The target was a DsrE/DsrF-like family protein with this sequence: MTAQQTPFALFAYRQEPGCFIHVLLNGLDLSDKGHPVKIVLEGPATTLLSELESLDAPLPALFKKASDLGLIDGYCLACATKLGAREGAEASGLAPLSDMSGHPSIARYVEKGYTVINF

The starting design was a 91-residue minibinder: DKLKEYALKSKELIDELLKNASDEIIDEAGDIALREYPSPPTNIAAYLVNRARYGWSEDFVLRKFENMSEKEAKEVFESIERIVEIAKKLQ

Computed backbone of the complex, before any changes:
Amino acid sequence: MTAQQTPFALFAYRQEPGCFIHVLLNGLDLSDKGHPVKIVLEGPATTLLSELESLDAPLPALFKKASDLGLIDGYCLACATKLGAREGAEASGLAPLSDMSGHPSIARYVEKGYTVINF
Amino acid sequence: DKLKEYALKSKELIDELLKNASDEIIDEAGDIALREYPSPPTNIAAYLVNRARYGWSEDFVLRKFENMSEKEAKEVFESIERIVEIAKKLQ
């Protein structure tokens, strides 16, 4: 079997648990099927980092699984700061991404050959 | 214990890499490893290498390894070694 599979970068923007769960489910599914996966939290989704334990199952467990597998690349520093979510984001231990004027750049992933999906 | 040993050896390797290579080379090395050696240990290794660039502690690394099996920890450590070797070749 060839080891080269299309890499995916999944950008989670929306804070609604019903939207965010699809980012996690697809990220885990792609990873299980051998694709490199990077998940990026931006916009209102950054506020979820301070609320994960209070969200309904299965979201906290799915997030922990994705995080334990190293799939979550980081969070938008500017968005977390603007939305008052910086403290919870820092407590998550995730990397603060800021390479495009304080935000994570889509181009960073596209230029490396990632297929980018915005949720 | 062996998990602690792997965690501390991993931190030492990554910290040394950070001293000797640019952020661009480190990031590229992680992505090459992910594409050429896709596996859960490689995902974790690439994440740790990239995460370290933003500042980390011994306690952070110990917590990342504490729930691994000994086999998993060894595989993650070996994957970190591979990323370091790739980074050296890019220089």

The site on the target had a basic side, formed by Lys38, Arg108 and Lys112, with Tyr114, Pro7 and Pro36 nearby. The rest was largely uncharged and included the stretches from Leu69 to Ile72 and from Gly93 to Leu97. The binder faced the basic side with helix 2 and the uncharged stretches with helices 3 and 4. No affinity was measured for these designs; all structures and outcomes are predictions.

The first trial made N43E in helix 3, where Asn43 only grazed target Ser31, Leu69, Gly70 and Leu71. The binder bearing N43E was predicted to hold the target far less well than the current lead, at this point the starting design. No reliable binding pose emerged, possibly because a carboxylate there would have to shed water beside backbone carbonyls to which it cannot donate hydrogen bonds.

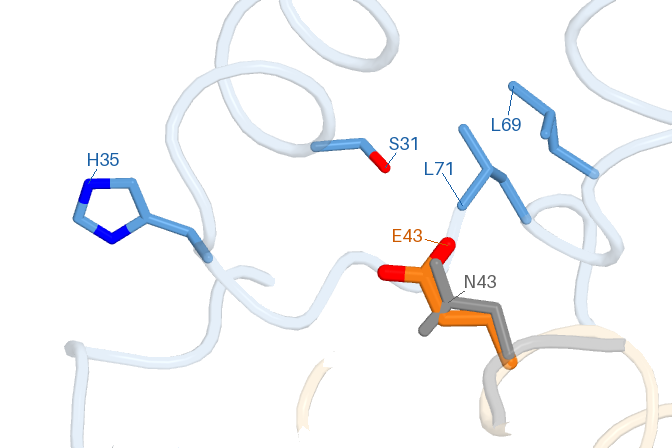
N43E is laid onto the earlier design's pose, with the old side chain gray, the new one orange, and target Ser31, His35, Leu69 and Leu71 blue. Throughout, dashed lines are the polar contacts of just the one model drawn; the text follows the consensus of the predictions, so the two can differ.

The second trial made R51W. Arg51, in helix 3, hydrogen-bonded to the backbone of target Gly93 and rested against Ala95. In this variant the modelled interaction was greatly weakened, and the binder could not be placed with confidence. A rigid indole probably could not reproduce the reach and bonding geometry of arginine.

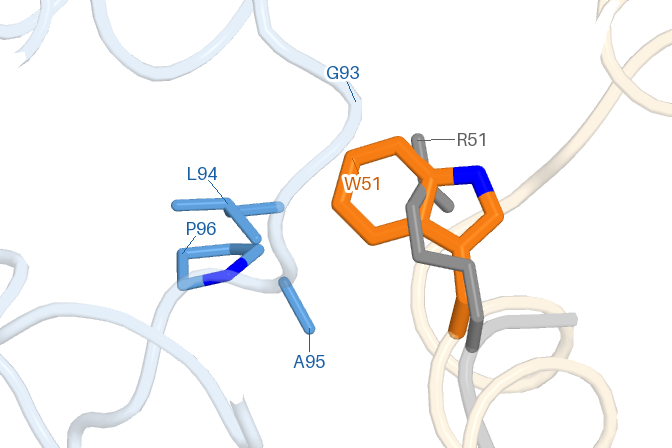
R51W is shown with target Gly93, Leu94, Ala95 and Pro96.

The third trial combined R35A/Y54F. Arg35, in helix 2, touched target Pro7 and bonded to the Lys112 backbone, while Tyr54, in helix 3, lay against target Ala95 and Pro96. The prediction placed the pair below the current lead. Phe54 kept the ring's contacts, Ala35 met target Ala3, and binder Pro38 gained contact with target Pro36. The cost could have come from losing the arginine's contacts, the tyrosine's hydroxyl, or both.

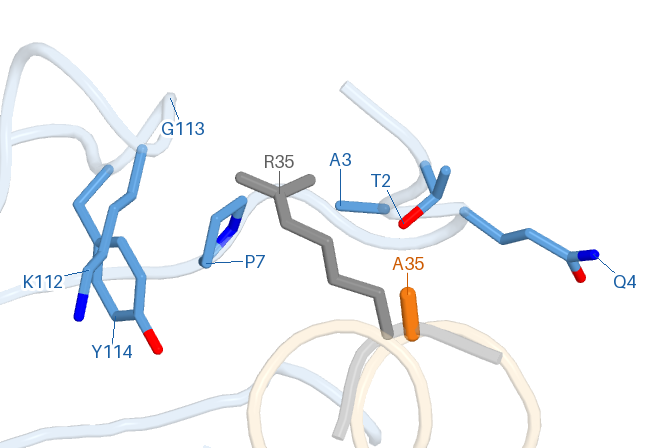
R35A is shown with target Ala3, Pro7, Lys112 and Tyr114.

The fourth trial, Y47H, changed a helix 3 ring that lay over target Gly70. Against the current lead, predicted binding was about equivalent. His47 covered the same glycine, suggesting that a smaller flat ring could supply this contact. The mutation was not kept.

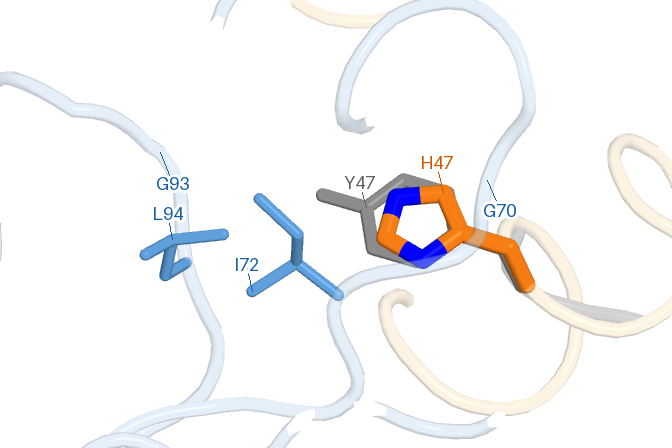
Y47H is shown with target Gly70, Ile72, Gly93 and Leu94.

The fifth trial made D31K in helix 2. Asp31 formed salt bridges with target Lys38 and Lys112, packed against the latter, and hydrogen-bonded to Tyr114. The change was computed to be strongly destabilizing for binding, leaving no dependable pose. A positive charge between two target lysines presumably turned attraction into repulsion.

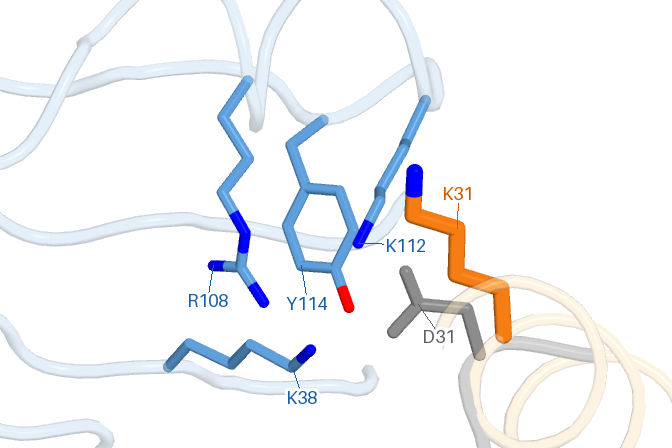
D31K is laid onto the earlier design's pose beside target Lys38, Arg108, Lys112 and Tyr114.

The sixth trial made D27N one helical turn away, where Asp27 paired with target Arg108 and Lys112. The binder bearing D27N was expected to bind less tightly than the current lead. Asn27 made neither salt bridge and merely brushed target Lys112. Since the two side chains are nearly the same size, the missing charge was the likely cause.

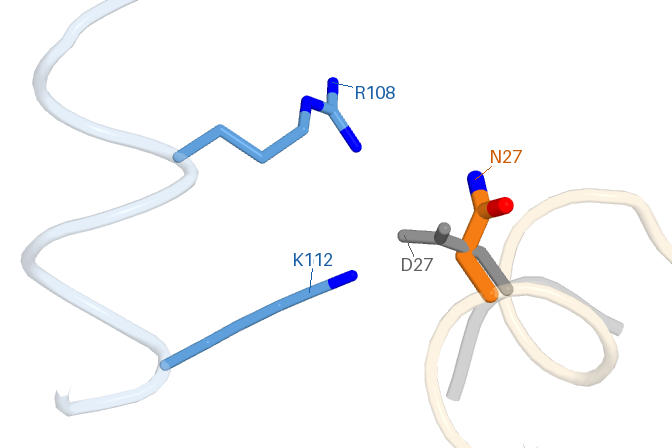
D27N is shown with target Arg108 and Lys112.

The seventh trial combined P40I/R51D in helix 3. Pro40 lightly touched target Leu69, and Arg51 engaged target Gly93 and Ala95. The predicted interaction was much weakened, with no convincing pose. Aspartate cannot donate a hydrogen bond as arginine does, but replacing the proline may also have disturbed the start of the helix.

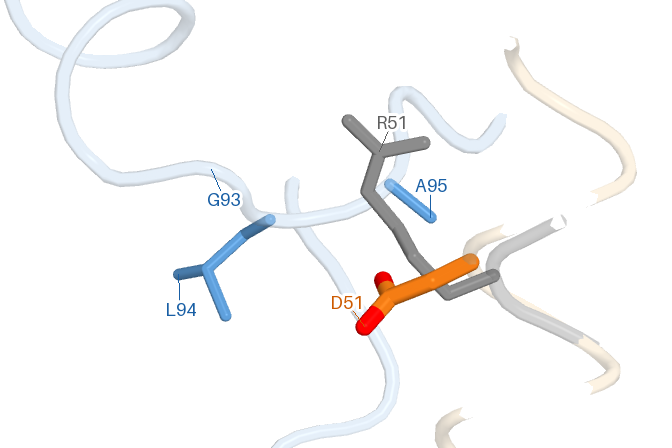
R51D is laid onto the earlier design's pose beside target Gly93, Leu94 and Ala95.

The eighth trial, R51A, put a methyl group in place of the arginine that met target Gly93 and Ala95. The prediction placed it far below the current lead, and the pose was uncertain. Because alanine adds neither bulk nor charge, the result suggested that the arginine itself supplied something important.

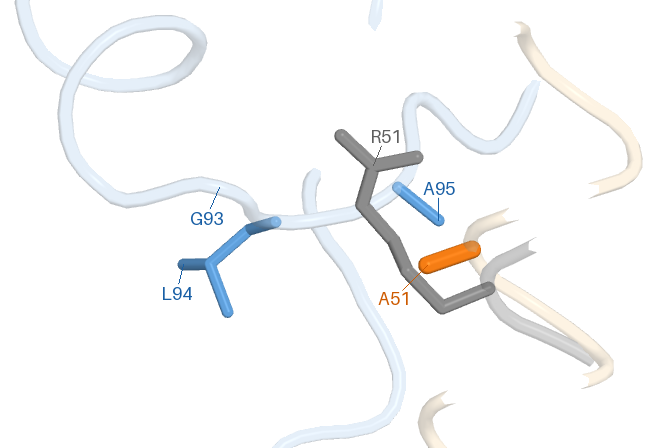
R51A is shown with target Gly93, Leu94 and Ala95.

The ninth trial combined D31E/R35P. Asp31 engaged target Lys38, Lys112 and Tyr114, and Arg35 met target Pro7 and the Lys112 backbone. Relative to the current lead, computed binding was far weaker, and no trustworthy complex formed. Proline may have distorted helix 2, or the longer acid may have fitted its partners poorly; the trial could not separate the two.

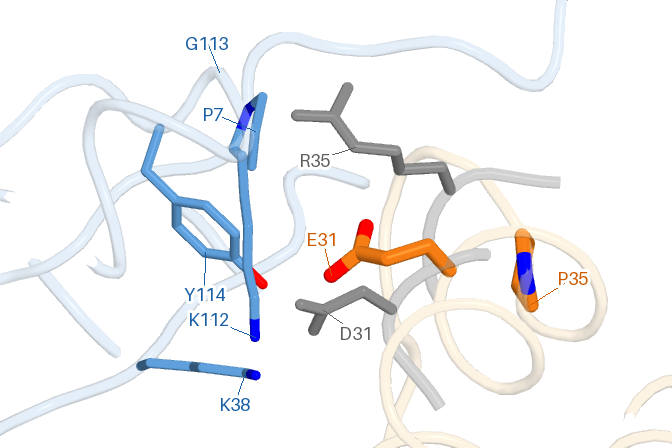
D31E/R35P is laid onto the earlier design's pose beside target Pro7, Lys38, Lys112 and Tyr114.

The tenth trial made L34W in helix 2, where Leu34 skimmed target Pro36, Lys38 and Tyr114. The mutation was predicted to destabilize binding severely. With no reliable pose to inspect, one plausible explanation was that the indole needed more room than this position offered.

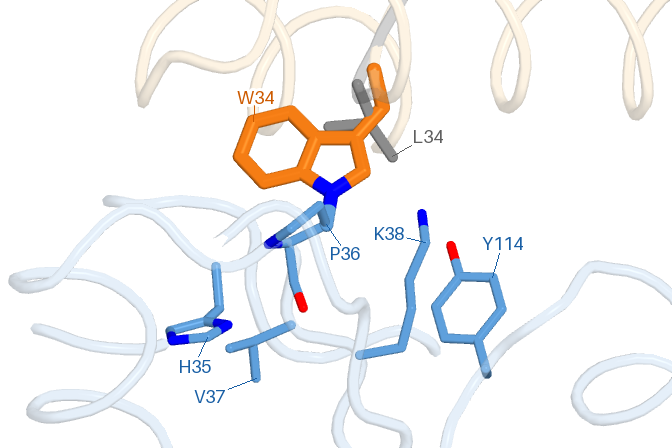
L34W is shown with target Pro36, Val37, Lys38 and Tyr114.

The eleventh trial, N43Q, returned to the asparagine that grazed target Ser31 and Leu69 through Leu71. The binder bearing N43Q was predicted to hold the target better than the current lead. Gln43 hydrogen-bonded to the backbones of target Val37 and Gly70 and packed against Leu71, although binder Arg35 lost contact with target Pro7. An extra methylene apparently brought the amide within reach. Glutamate had offered the same length, so the neutral, hydrogen-donating group seemed to matter too. N43Q was carried forward.

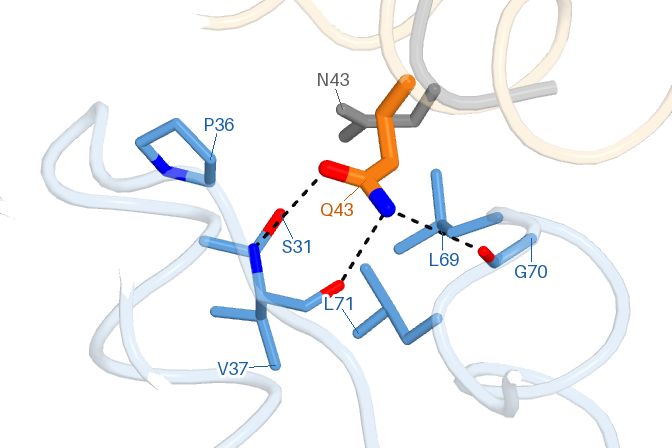
N43Q is shown with target Ser31, Val37, Gly70 and Leu71.

The twelfth trial made Y54V. In the current lead, Tyr54 lay across target Ala95, Pro96 and Leu97. The modelled interaction was greatly weakened. Val54 reached only Ala95; binder Asn50 also lost a hydrogen bond to target Asp73, and binder Asp31 its packing against target Lys112. A short, branched side chain probably could not span the surface that the ring had covered.

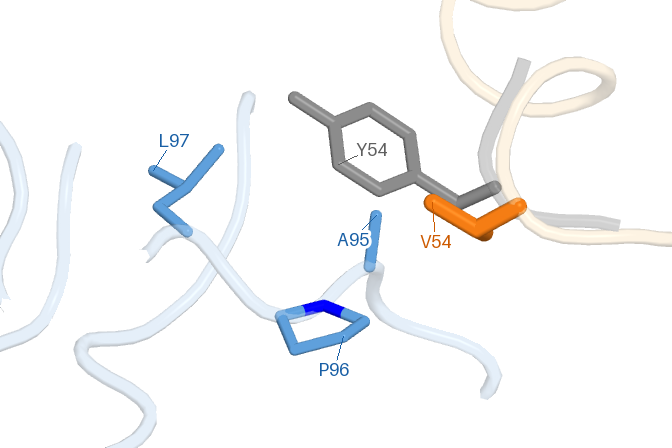
Y54V is shown with target Ala95, Pro96 and Leu97.

The thirteenth trial, Y47W, revisited the ring over target Gly70. The prediction placed it above the current lead. Trp47 still covered the glycine and added a hydrogen bond to the backbone of target Ile72. The indole nitrogen was probably positioned to make a bond that neither tyrosine nor histidine had made. Y47W joined N43Q in the lead.

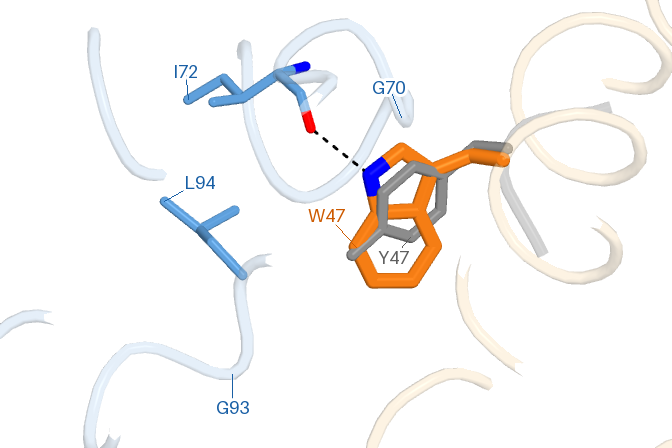
Y47W is shown with target Gly70, Ile72, Gly93 and Leu94.

The fourteenth trial, R51M, exchanged the arginine at target Gly93 and Ala95 for another long, flexible residue. Against the current lead, predicted binding was far weaker. Met51 packed against target Leu94 and Ala95 but made no backbone hydrogen bond. Binder Phe60 lost contact with target Gly93, while binder Arg35 regained target Pro7. Packing alone apparently could not replace the guanidinium group, which every substitution at this position had removed.

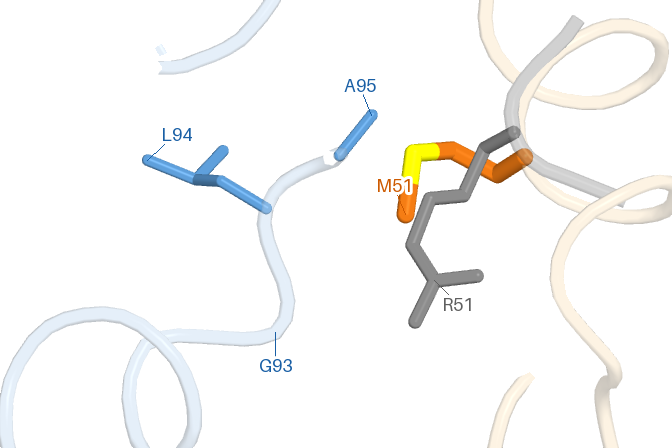
R51M is shown with target Gly93, Leu94 and Ala95.

The fifteenth trial combined D27E/E66K. Asp27 paired with target Arg108 and Lys112, whereas Glu66, in helix 4, had no lasting contact with the target. The pair was computed to be roughly neutral for binding and was not kept. Glu27 preserved both salt bridges, Lys66 found no steady partner, and binder Asp31 lost its packing against target Lys112. Position 27 seemed to accept either acid.

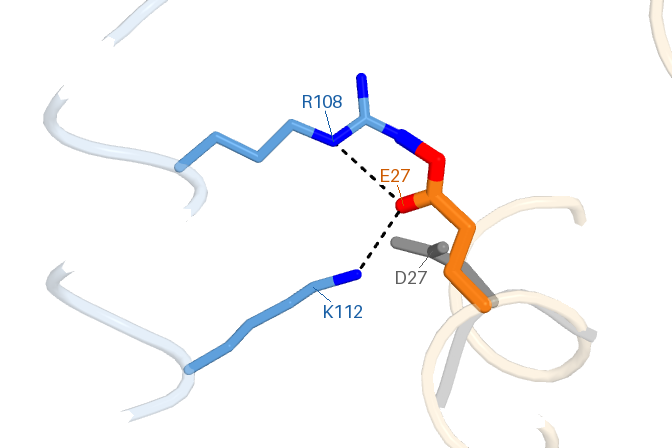
D27E is shown with target Arg108 and Lys112.

The sixteenth trial made E28D in helix 2, where Glu28 had no consistent partner on the target. This binder was expected to bind about as well as the current lead. Asp28 gained a salt bridge to target Lys112, while binder Asp31 ceased to pack against that lysine. Another acid may have added little at a charge that was already paired, and the lead stayed unchanged.

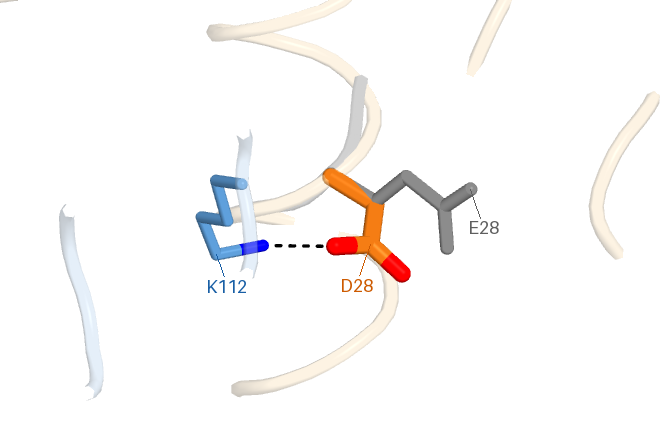
E28D is shown with target Lys112.

The seventeenth trial combined D27E/R35I. Asp27 bridged target Arg108 and Lys112, and Arg35 bonded to the backbone of that lysine. In this variant the predicted interaction was strengthened, and both mutations were kept. Glu27 paired with Arg108 alone, Ile35 packed against target Pro7, and binder Pro38 met target Pro36. Binder Arg53 also no longer lay close to the like charge of target Arg108. Better nonpolar packing, which alanine and proline at position 35 may have been unable to provide, was a plausible cause. The earlier neutral result with D27E/E66K fitted that reading, but R35I was never tried alone.

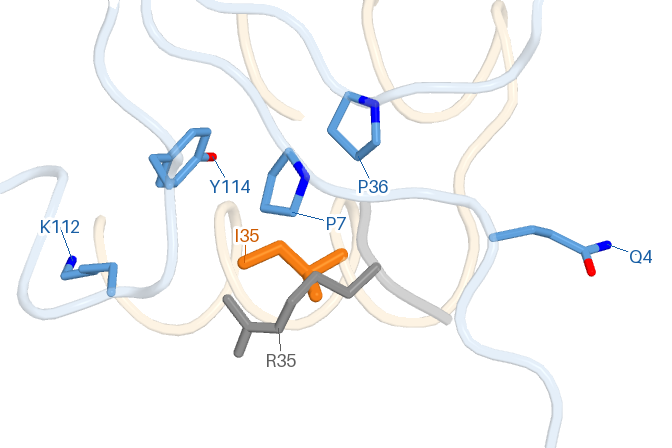
R35I is shown with target Gln4, Pro7, Pro36, Lys112 and Tyr114.

The best design overall carried D27E/R35I/N43Q/Y47W and was predicted to bind far better than the starting design, through a confidently modelled interface. Its sequence was: DKLKEYALKSKELIDELLKNASDEIIEEAGDIALIEYPSPPTQIAAWLVNRARYGWSEDFVLRKFENMSEKEAKEVFESIERIVEIAKKLQ

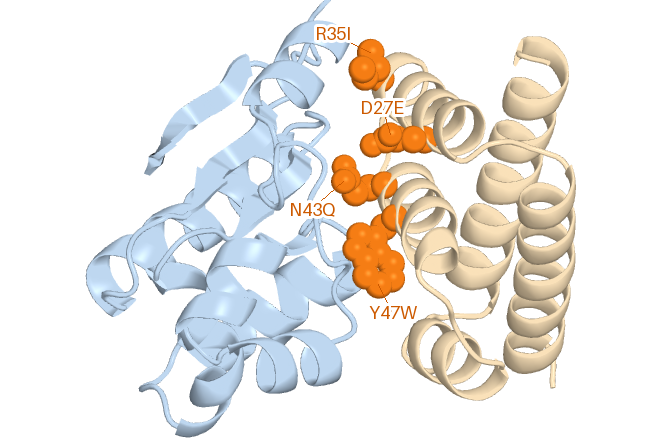
The final complex is shown with the target pale blue, the binder pale orange, and the side chains changed by D27E/R35I/N43Q/Y47W as orange spheres.

Against the basic side of this target, the predictions favored acids on binder helix 2: aspartate at position 31 for target Lys38, Lys112 and Tyr114, and either acid at 27 for target Arg108. Beside these, they favored nonpolar residues of moderate size, with binder Leu34, Ile35 and Pro38 covering target Pro7 and Pro36.

Elsewhere they favored side chains that both packed and reached the target's backbone: glutamine at binder position 43 for Val37 and Gly70, tryptophan at 47 for Ile72, and arginine at 51 for Gly93. An aromatic ring at binder position 54 covered target Ala95 and Pro96, while binder Ile44 and Phe60, neither of which was varied, rested on target Leu69 and Gly93. In the binder, the predictions argued against reversing the charge at 31, neutralizing 27, placing an acid at 43, crowding 34, trading the ring at 54 for a small side chain, or replacing Arg51.